The target was an HPr domain-containing protein from Bacillus taeanensis, possibly just one domain of it, and the binder was a helical minibinder of 82 residues.

Target sequence: MVYPKFKEEIKMKLEKHFVISEGFYTNRVFDFITLSKSVTSTITFYKDNMKANGKDMVRMMSLFLIVKKGDLISITAEGPNADAVLEEIITL

Starting binder: SEEDKKDADKIADEILEKLNEANKKVKESGSKQPIRDFIKFLKKEKEKVKKKAEEKGPPPYYIVLRAIDNLIEEDEEILKNN

This is the structural model for those sequences.
């Protein structure tokens, strides 16, 4: 599969999902935020009809304070190295 | 308001900085004392944020307060582990 070679290649956008497990902690949410702040890519977290930019402390905390075991979280990354960023987020 | 959200974001950033400092100190020392110190910081910060919620209205400050409570509970549980 061949990707286009001009402007669209620098706006890489990817999506991945994970399911909230037992032992999910508020400390882990802060890890997500730390990683999101350390990269230039735009990272967005989704749950149901809510979304939060990963650099936005209050919105991230608001989204994750109500999650339960079994909830599905979707994450998008847009920008340089989006693939690598998503892999790192998922392994946290 | 946007001013209150910005203020709440600043408070949360300070908490994040202290959390990262405590984690680094635990890693370097092998001691749980930095966790106890962080809980002490969180309890003081909680009172400060409560006052702001009363003065300015709750919404963004309530989110920070709930995060503080969760962090305290989680870290106190860490201290109980054998």
């Amino acid at each position: 599969m061949v990707y286009p070679k001009f402007k669209e290649e620098i706006k890489m956008k990817l999506e991945k999902h994970f399911v909230i497990s037992e032992g999910f902690y508020t400390n882990r949410v802060f890890d997500f935020i730390t990683l999101s702040k350390s990269v230039t890519s735009t990272i967005t977290f989704y749950k149901d009809n809510m979304k939060a930019n990963g650099k936005d402390m209050v919105r991230m905390m608001s989204l994750f304070l109500i999650v339960k075991k079994g909830d599905l979280i979707s994450i998008t990354a847009e920008g340089p190295n989006a693939d690598a960023v998503l892999e790192e987020i998922i392994t946290l | 308001s946007e001013e209150d959200k910005k203020d709440a974001d600043k408070i949360a950033d300070e908490i994040l900085e202290k959390l990262n400092e405590a984690n680094k100190k635990v890693k370097e020392s092998g001691s749980k004392q930095p966790i106890r110190d962080f809980i002490k910081f969180l309890k003081k910060e909680k009172e400060k944020v409560k006052k702001k919620a009363e003065e300015k209205g709750p919404p963004p400050y309530y989110i920070v307060l709930r995060a503080i409570d969760n962090l305290i509970e989680e870290d106190e549980e860490i201290l109980k582990n054998n």

The site was mostly helical. Target residues Phe30, Met57, Val58, Met61 and Leu65 made a hydrophobic patch, while Thr26, Asn27, Thr34, Lys37 and Asp56 offered polar or charged groups. The binder met this surface with its first and third helices.

All structures and binding outcomes here came from computational prediction, and none was measured. Each mutant was made from, and compared with, the best design so far, called the template.

The first mutant, Lys5→Asp/Ala8→Phe, was expected to hurt binding. Binder Lys5 had formed a salt bridge with target Asp56, while also lying near target Arg59, and Ala8 had only grazed target Val58. The mutant could not be placed reliably on the target. Two neighboring acids might repel, or the phenylalanine might crowd the interface, but the effects could not be separated.

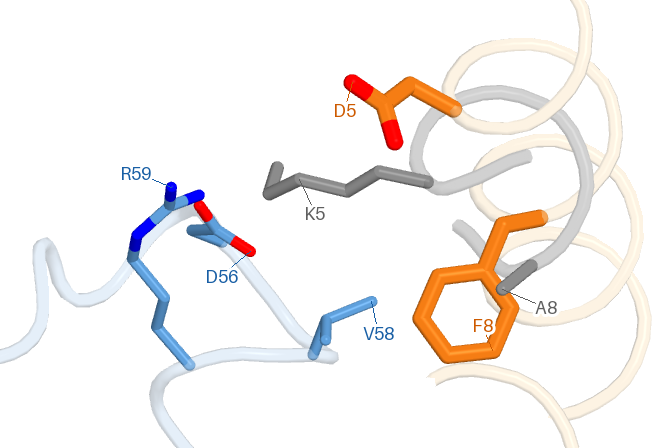
Lys5→Asp/Ala8→Phe, with the old side chains in gray, the new ones in orange, and target Asp56, Val58 and Arg59 in blue. Each close-up shows one of several predicted models, with close polar atoms joined by dashes; some don't hold up in repeat predictions, and the text doesn't count them.

Asn20→Leu was also predicted to hurt. This first-helix asparagine had made only glancing contact with target Thr34, and the mutant's binding position was uncertain. Leucine cannot hydrogen-bond through its side chain, so it may have been a poorer neighbor for the threonine hydroxyl.

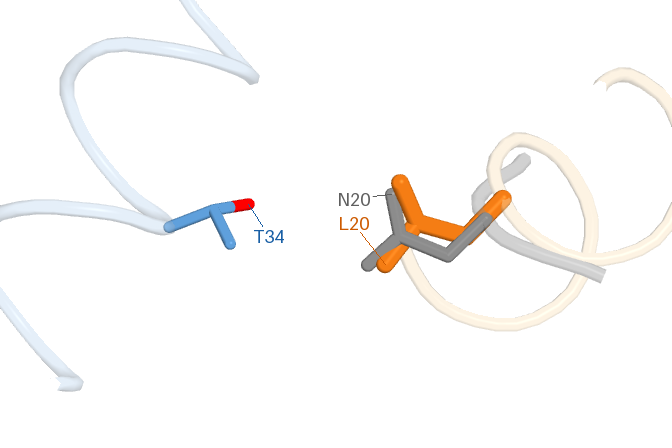
Asn20→Leu beside target Thr34.

In the third helix, Ala67→Arg was expected to hurt badly. The alanine had rested against target Met61, within the hydrophobic patch. No dependable complex emerged with arginine, whose long, charged side chain probably found neither room nor a compensating charge there.

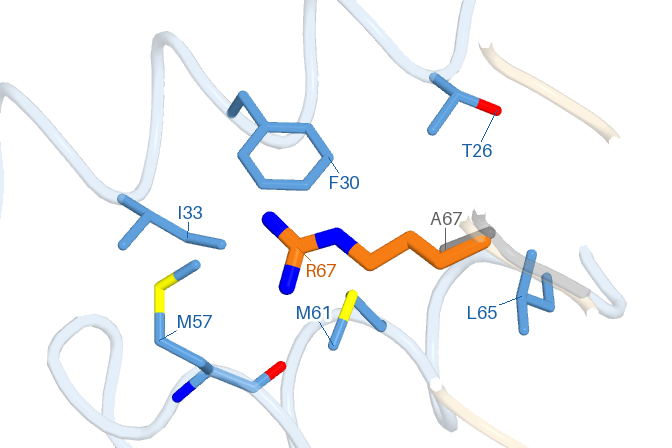
Ala67→Arg laid onto the template's pose, with target residues including Phe30, Met57, Met61 and Leu65.

Ala67→Pro likewise hurt predicted binding severely. Whether the contact with target Met61 survived was unclear, because the complex was poorly defined. Proline lacks a backbone amide hydrogen and tends to bend helices, so it may have distorted the binder's third helix where it crossed the site.

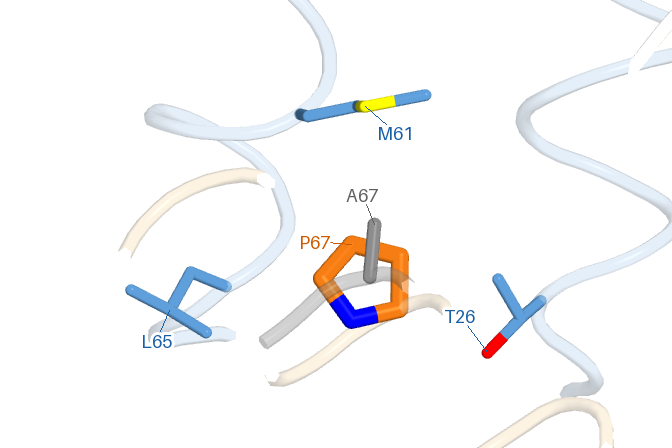
Ala67→Pro near target Thr26, Met61 and Leu65.

The prediction for Asp9→Thr was that it would hurt. Binder Asp9 had sat near the like charge of target Asp56, but it had also touched target Val58 and hydrogen-bonded to that residue's backbone. The threonine's contacts could not be established. Losing the backbone bond may have cost more than removing the repulsion gained.

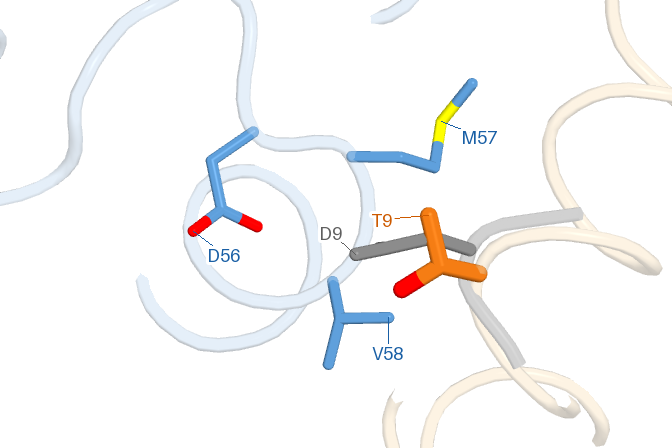
Asp9→Thr with target Asp56, Met57 and Val58.

Asn20→Arg/Val64→Ala was expected to hurt greatly. In the template, Asn20 had just brushed target Thr34, and Val64 had done the same to target Met61. The mutant had no trustworthy placement, and such light contacts did not explain so large a loss.

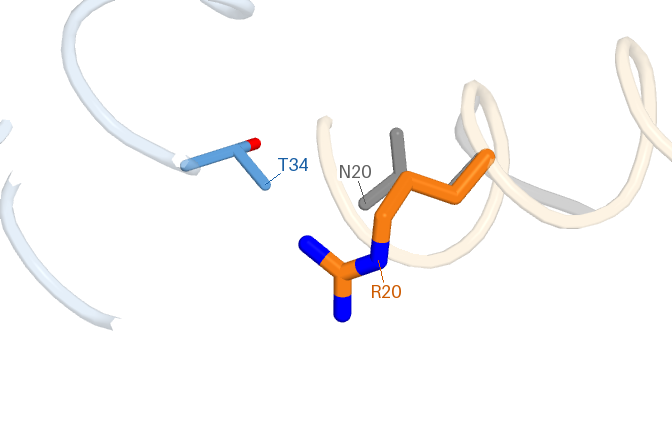
Asn20→Arg laid onto the template's pose, next to target Thr34.

Asp9→His/Asn20→Tyr also did heavy damage to modelled binding. It replaced both the aspartate that bonded to the backbone of target Val58 and the small amide beside target Thr34, leaving the complex unresolved. Each position had already suffered from a single substitution, so either ring could have contributed.

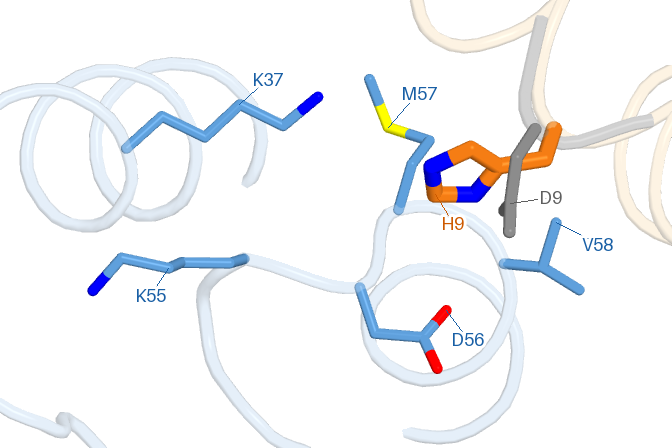
Asp9→His among target Lys37, Lys55, Asp56, Met57 and Val58.

Leu16→Met/Glu74→Ser was predicted to hurt considerably. Binder Leu16 had nestled against target Phe30 and Met57. Glu74 had lain against target Tyr25 and Thr26, hydrogen-bonding to both the backbone and the side chains of Thr26 and Asn27. Serine was probably too short to keep that network, although the mutant's contacts were uncertain and the methionine may have shared the blame.

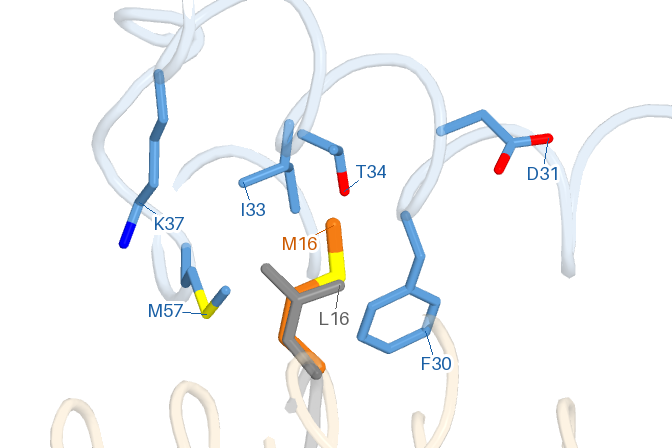
Leu16→Met with target residues including Phe30, Lys37 and Met57.

Asp13→Glu was expected to help a great deal. The aspartate had formed a salt bridge with target Lys37, and glutamate kept it while also reaching target Met57. Farther along the helix, binder Asn20 gained a hydrogen bond to target Thr34. The extra methylene group plausibly let the acid meet the lysine more comfortably while covering some hydrophobic surface. This mutant replaced the starting design as the template.

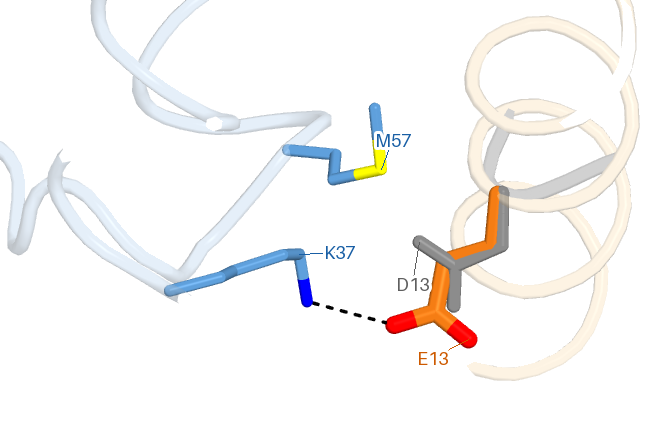
Asp13→Glu with target Lys37 and Met57.

On the new template, Glu74→Asp was predicted to hurt sharply. The charge was unchanged, yet the binder no longer had a well-defined position. With a shorter side chain, the carboxylate may have fallen short of the hydrogen-bond donors on target Thr26 and Asn27.

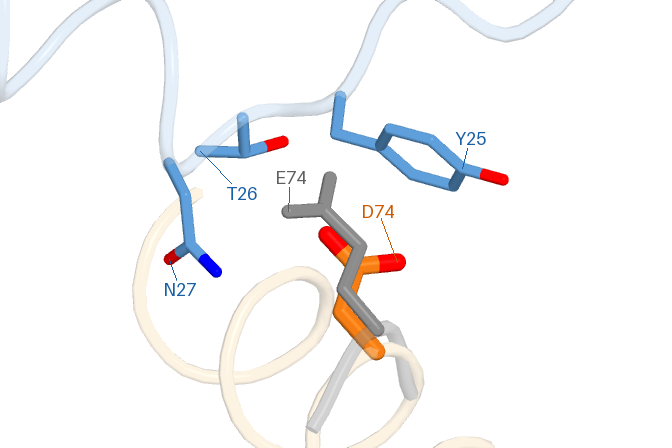
Glu74→Asp beside target Tyr25, Thr26 and Asn27.

Glu74→Gln, too, was expected to hurt badly. Glutamine kept the length of glutamate but exchanged its carboxylate for a neutral amide, and no reliable arrangement was found. Taken with the aspartate mutant, this suggested that the network at target Thr26 and Asn27 needed both reach and a charged hydrogen-bond acceptor.

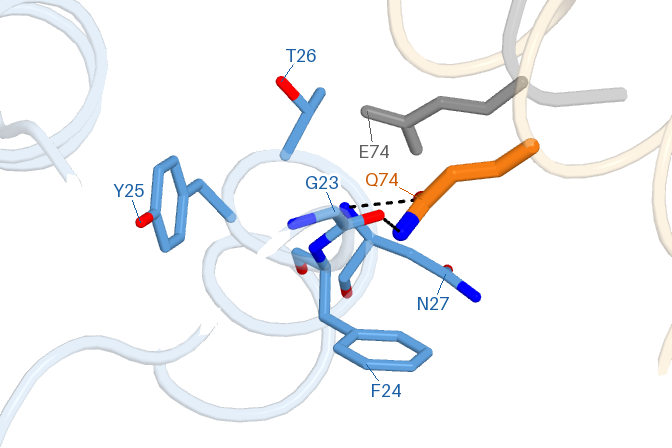
Glu74→Gln beside the target stretch from Gly23 to Asn27.

Glu13→Lys hurt computed binding by a wide margin. The glutamate had paired with target Lys37 and leaned on target Met57. Although the new contacts could not be read with confidence, reversing the charge most likely turned the attraction to Lys37 into repulsion.

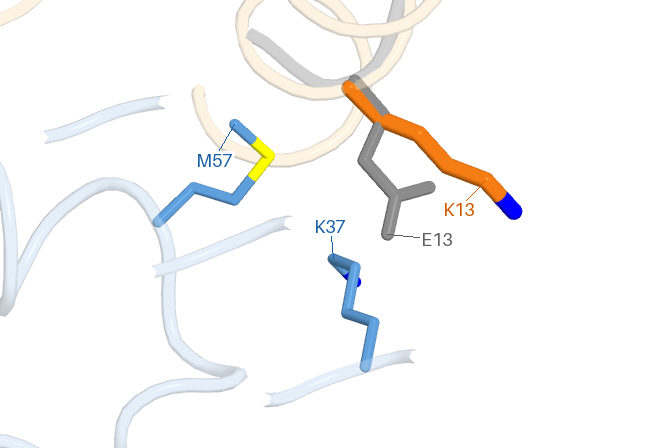
Glu13→Lys laid onto the template's pose, with target Lys37 and Met57.

Ala12→Tyr was expected to hurt severely. In the template, the alanine had touched target Met57 and Met61, and tyrosine added Phe30 and Val58 to these. However, binder Asp9 lost its packing and backbone hydrogen bond with target Val58, binder Asn20 lost its bond to target Thr34, and binder Lys5 came close to the positive target Arg59. The ring appeared to have wedged the first helix out of position, gaining local contact at the expense of interactions on either side.

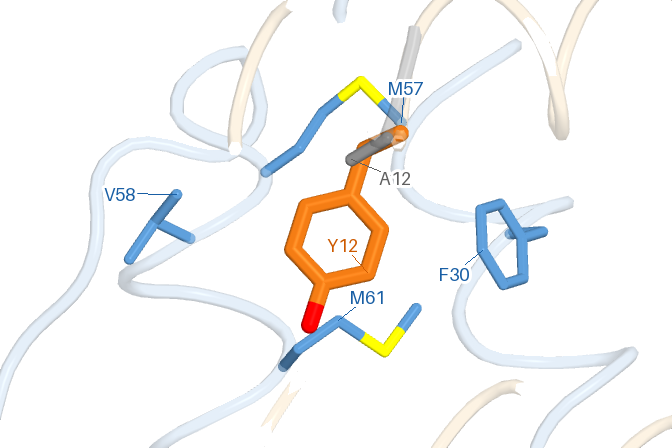
Ala12→Tyr among target Phe30, Met57, Val58 and Met61.

For Lys5→Asn/Glu13→Trp, the predicted harm was again large. The substitutions removed the charges that had paired with target Asp56 and Lys37, respectively, and the mutant could not be positioned with any certainty. Either lost salt bridge, or the bulk of tryptophan near target Met57, could have been responsible.

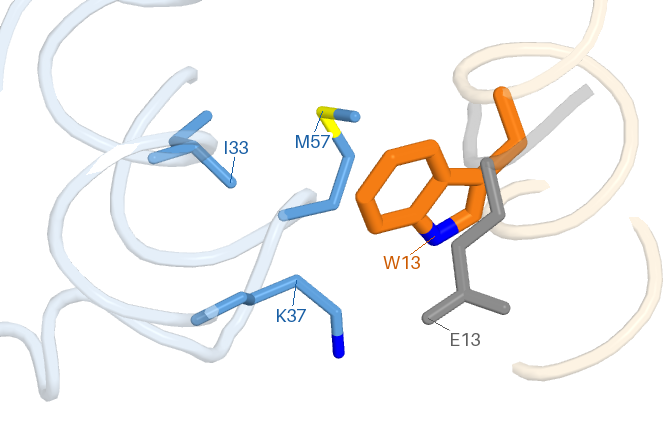
Glu13→Trp near target Ile33, Lys37 and Met57.

Leu19→Phe/Ala67→Thr was expected to help. Binder Leu19 had contacted target Phe30, and phenylalanine kept that contact while extending to target Asn27. Threonine preserved the contact of position 67 with target Met61 and added one with Phe30. Enclosing that aromatic ring more fully from both helices may explain the gain, though neither substitution was tested alone. Both were carried into the template.

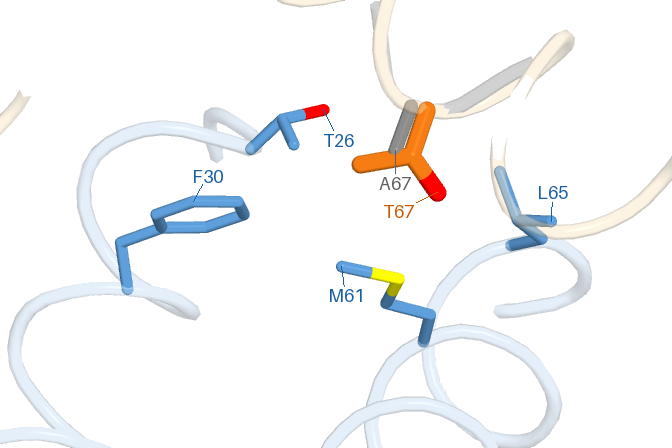
Ala67→Thr with target Thr26, Phe30, Met61 and Leu65.

Glu2→Pro/Glu47→Lys left predicted binding essentially unchanged. Position 2 lay at the start of the binder's first helix and position 47 in its second, and neither made lasting contact with the target before or after substitution. The template was retained.

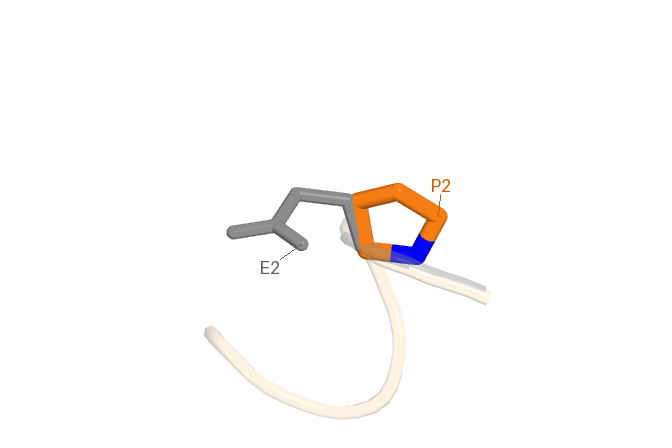
Glu2→Pro, with no target residue near enough to be drawn.

The best design was therefore Asp13→Glu/Leu19→Phe/Ala67→Thr, which had a confidently modelled interface and was predicted to bind far better than the starting binder.

Final binder: SEEDKKDADKIAEEILEKFNEANKKVKESGSKQPIRDFIKFLKKEKEKVKKKAEEKGPPPYYIVLRTIDNLIEEDEEILKNN

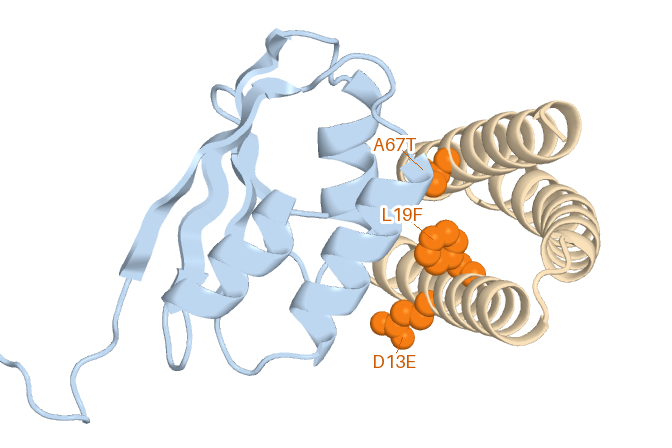
The whole final complex, with the target in pale blue, the binder in pale orange, and the side chains that differ from the start as orange spheres.

Overall, the predictions favored a binder that covered the target's hydrophobic patch and placed polar groups precisely around it. Glutamate was preferred at binder position 13, where it reached target Lys37 and Met57, and at position 74, where it hydrogen-bonded to target Thr26 and Asn27. The predictions also favored keeping binder Asp9 against the backbone of target Val58 and binder Asn20 beside target Thr34. Lys5 opposite target Asp56 appeared useful, although it was only changed alongside other residues.

Over the patch, the favored design used hydrophobic Ile15, Leu16, Phe19 and Leu71 around target Phe30, and Ile63 against target Val58, Met61 and Leu65. The case for these rested mainly on their contacts, since none was varied alone. Facing target Met61, it kept compact side chains, alanine at position 12 and threonine at 67. The predictions argued against a bulky ring at 12, arginine or proline at 67, a positive charge at 13, and a shorter or neutral side chain at 74.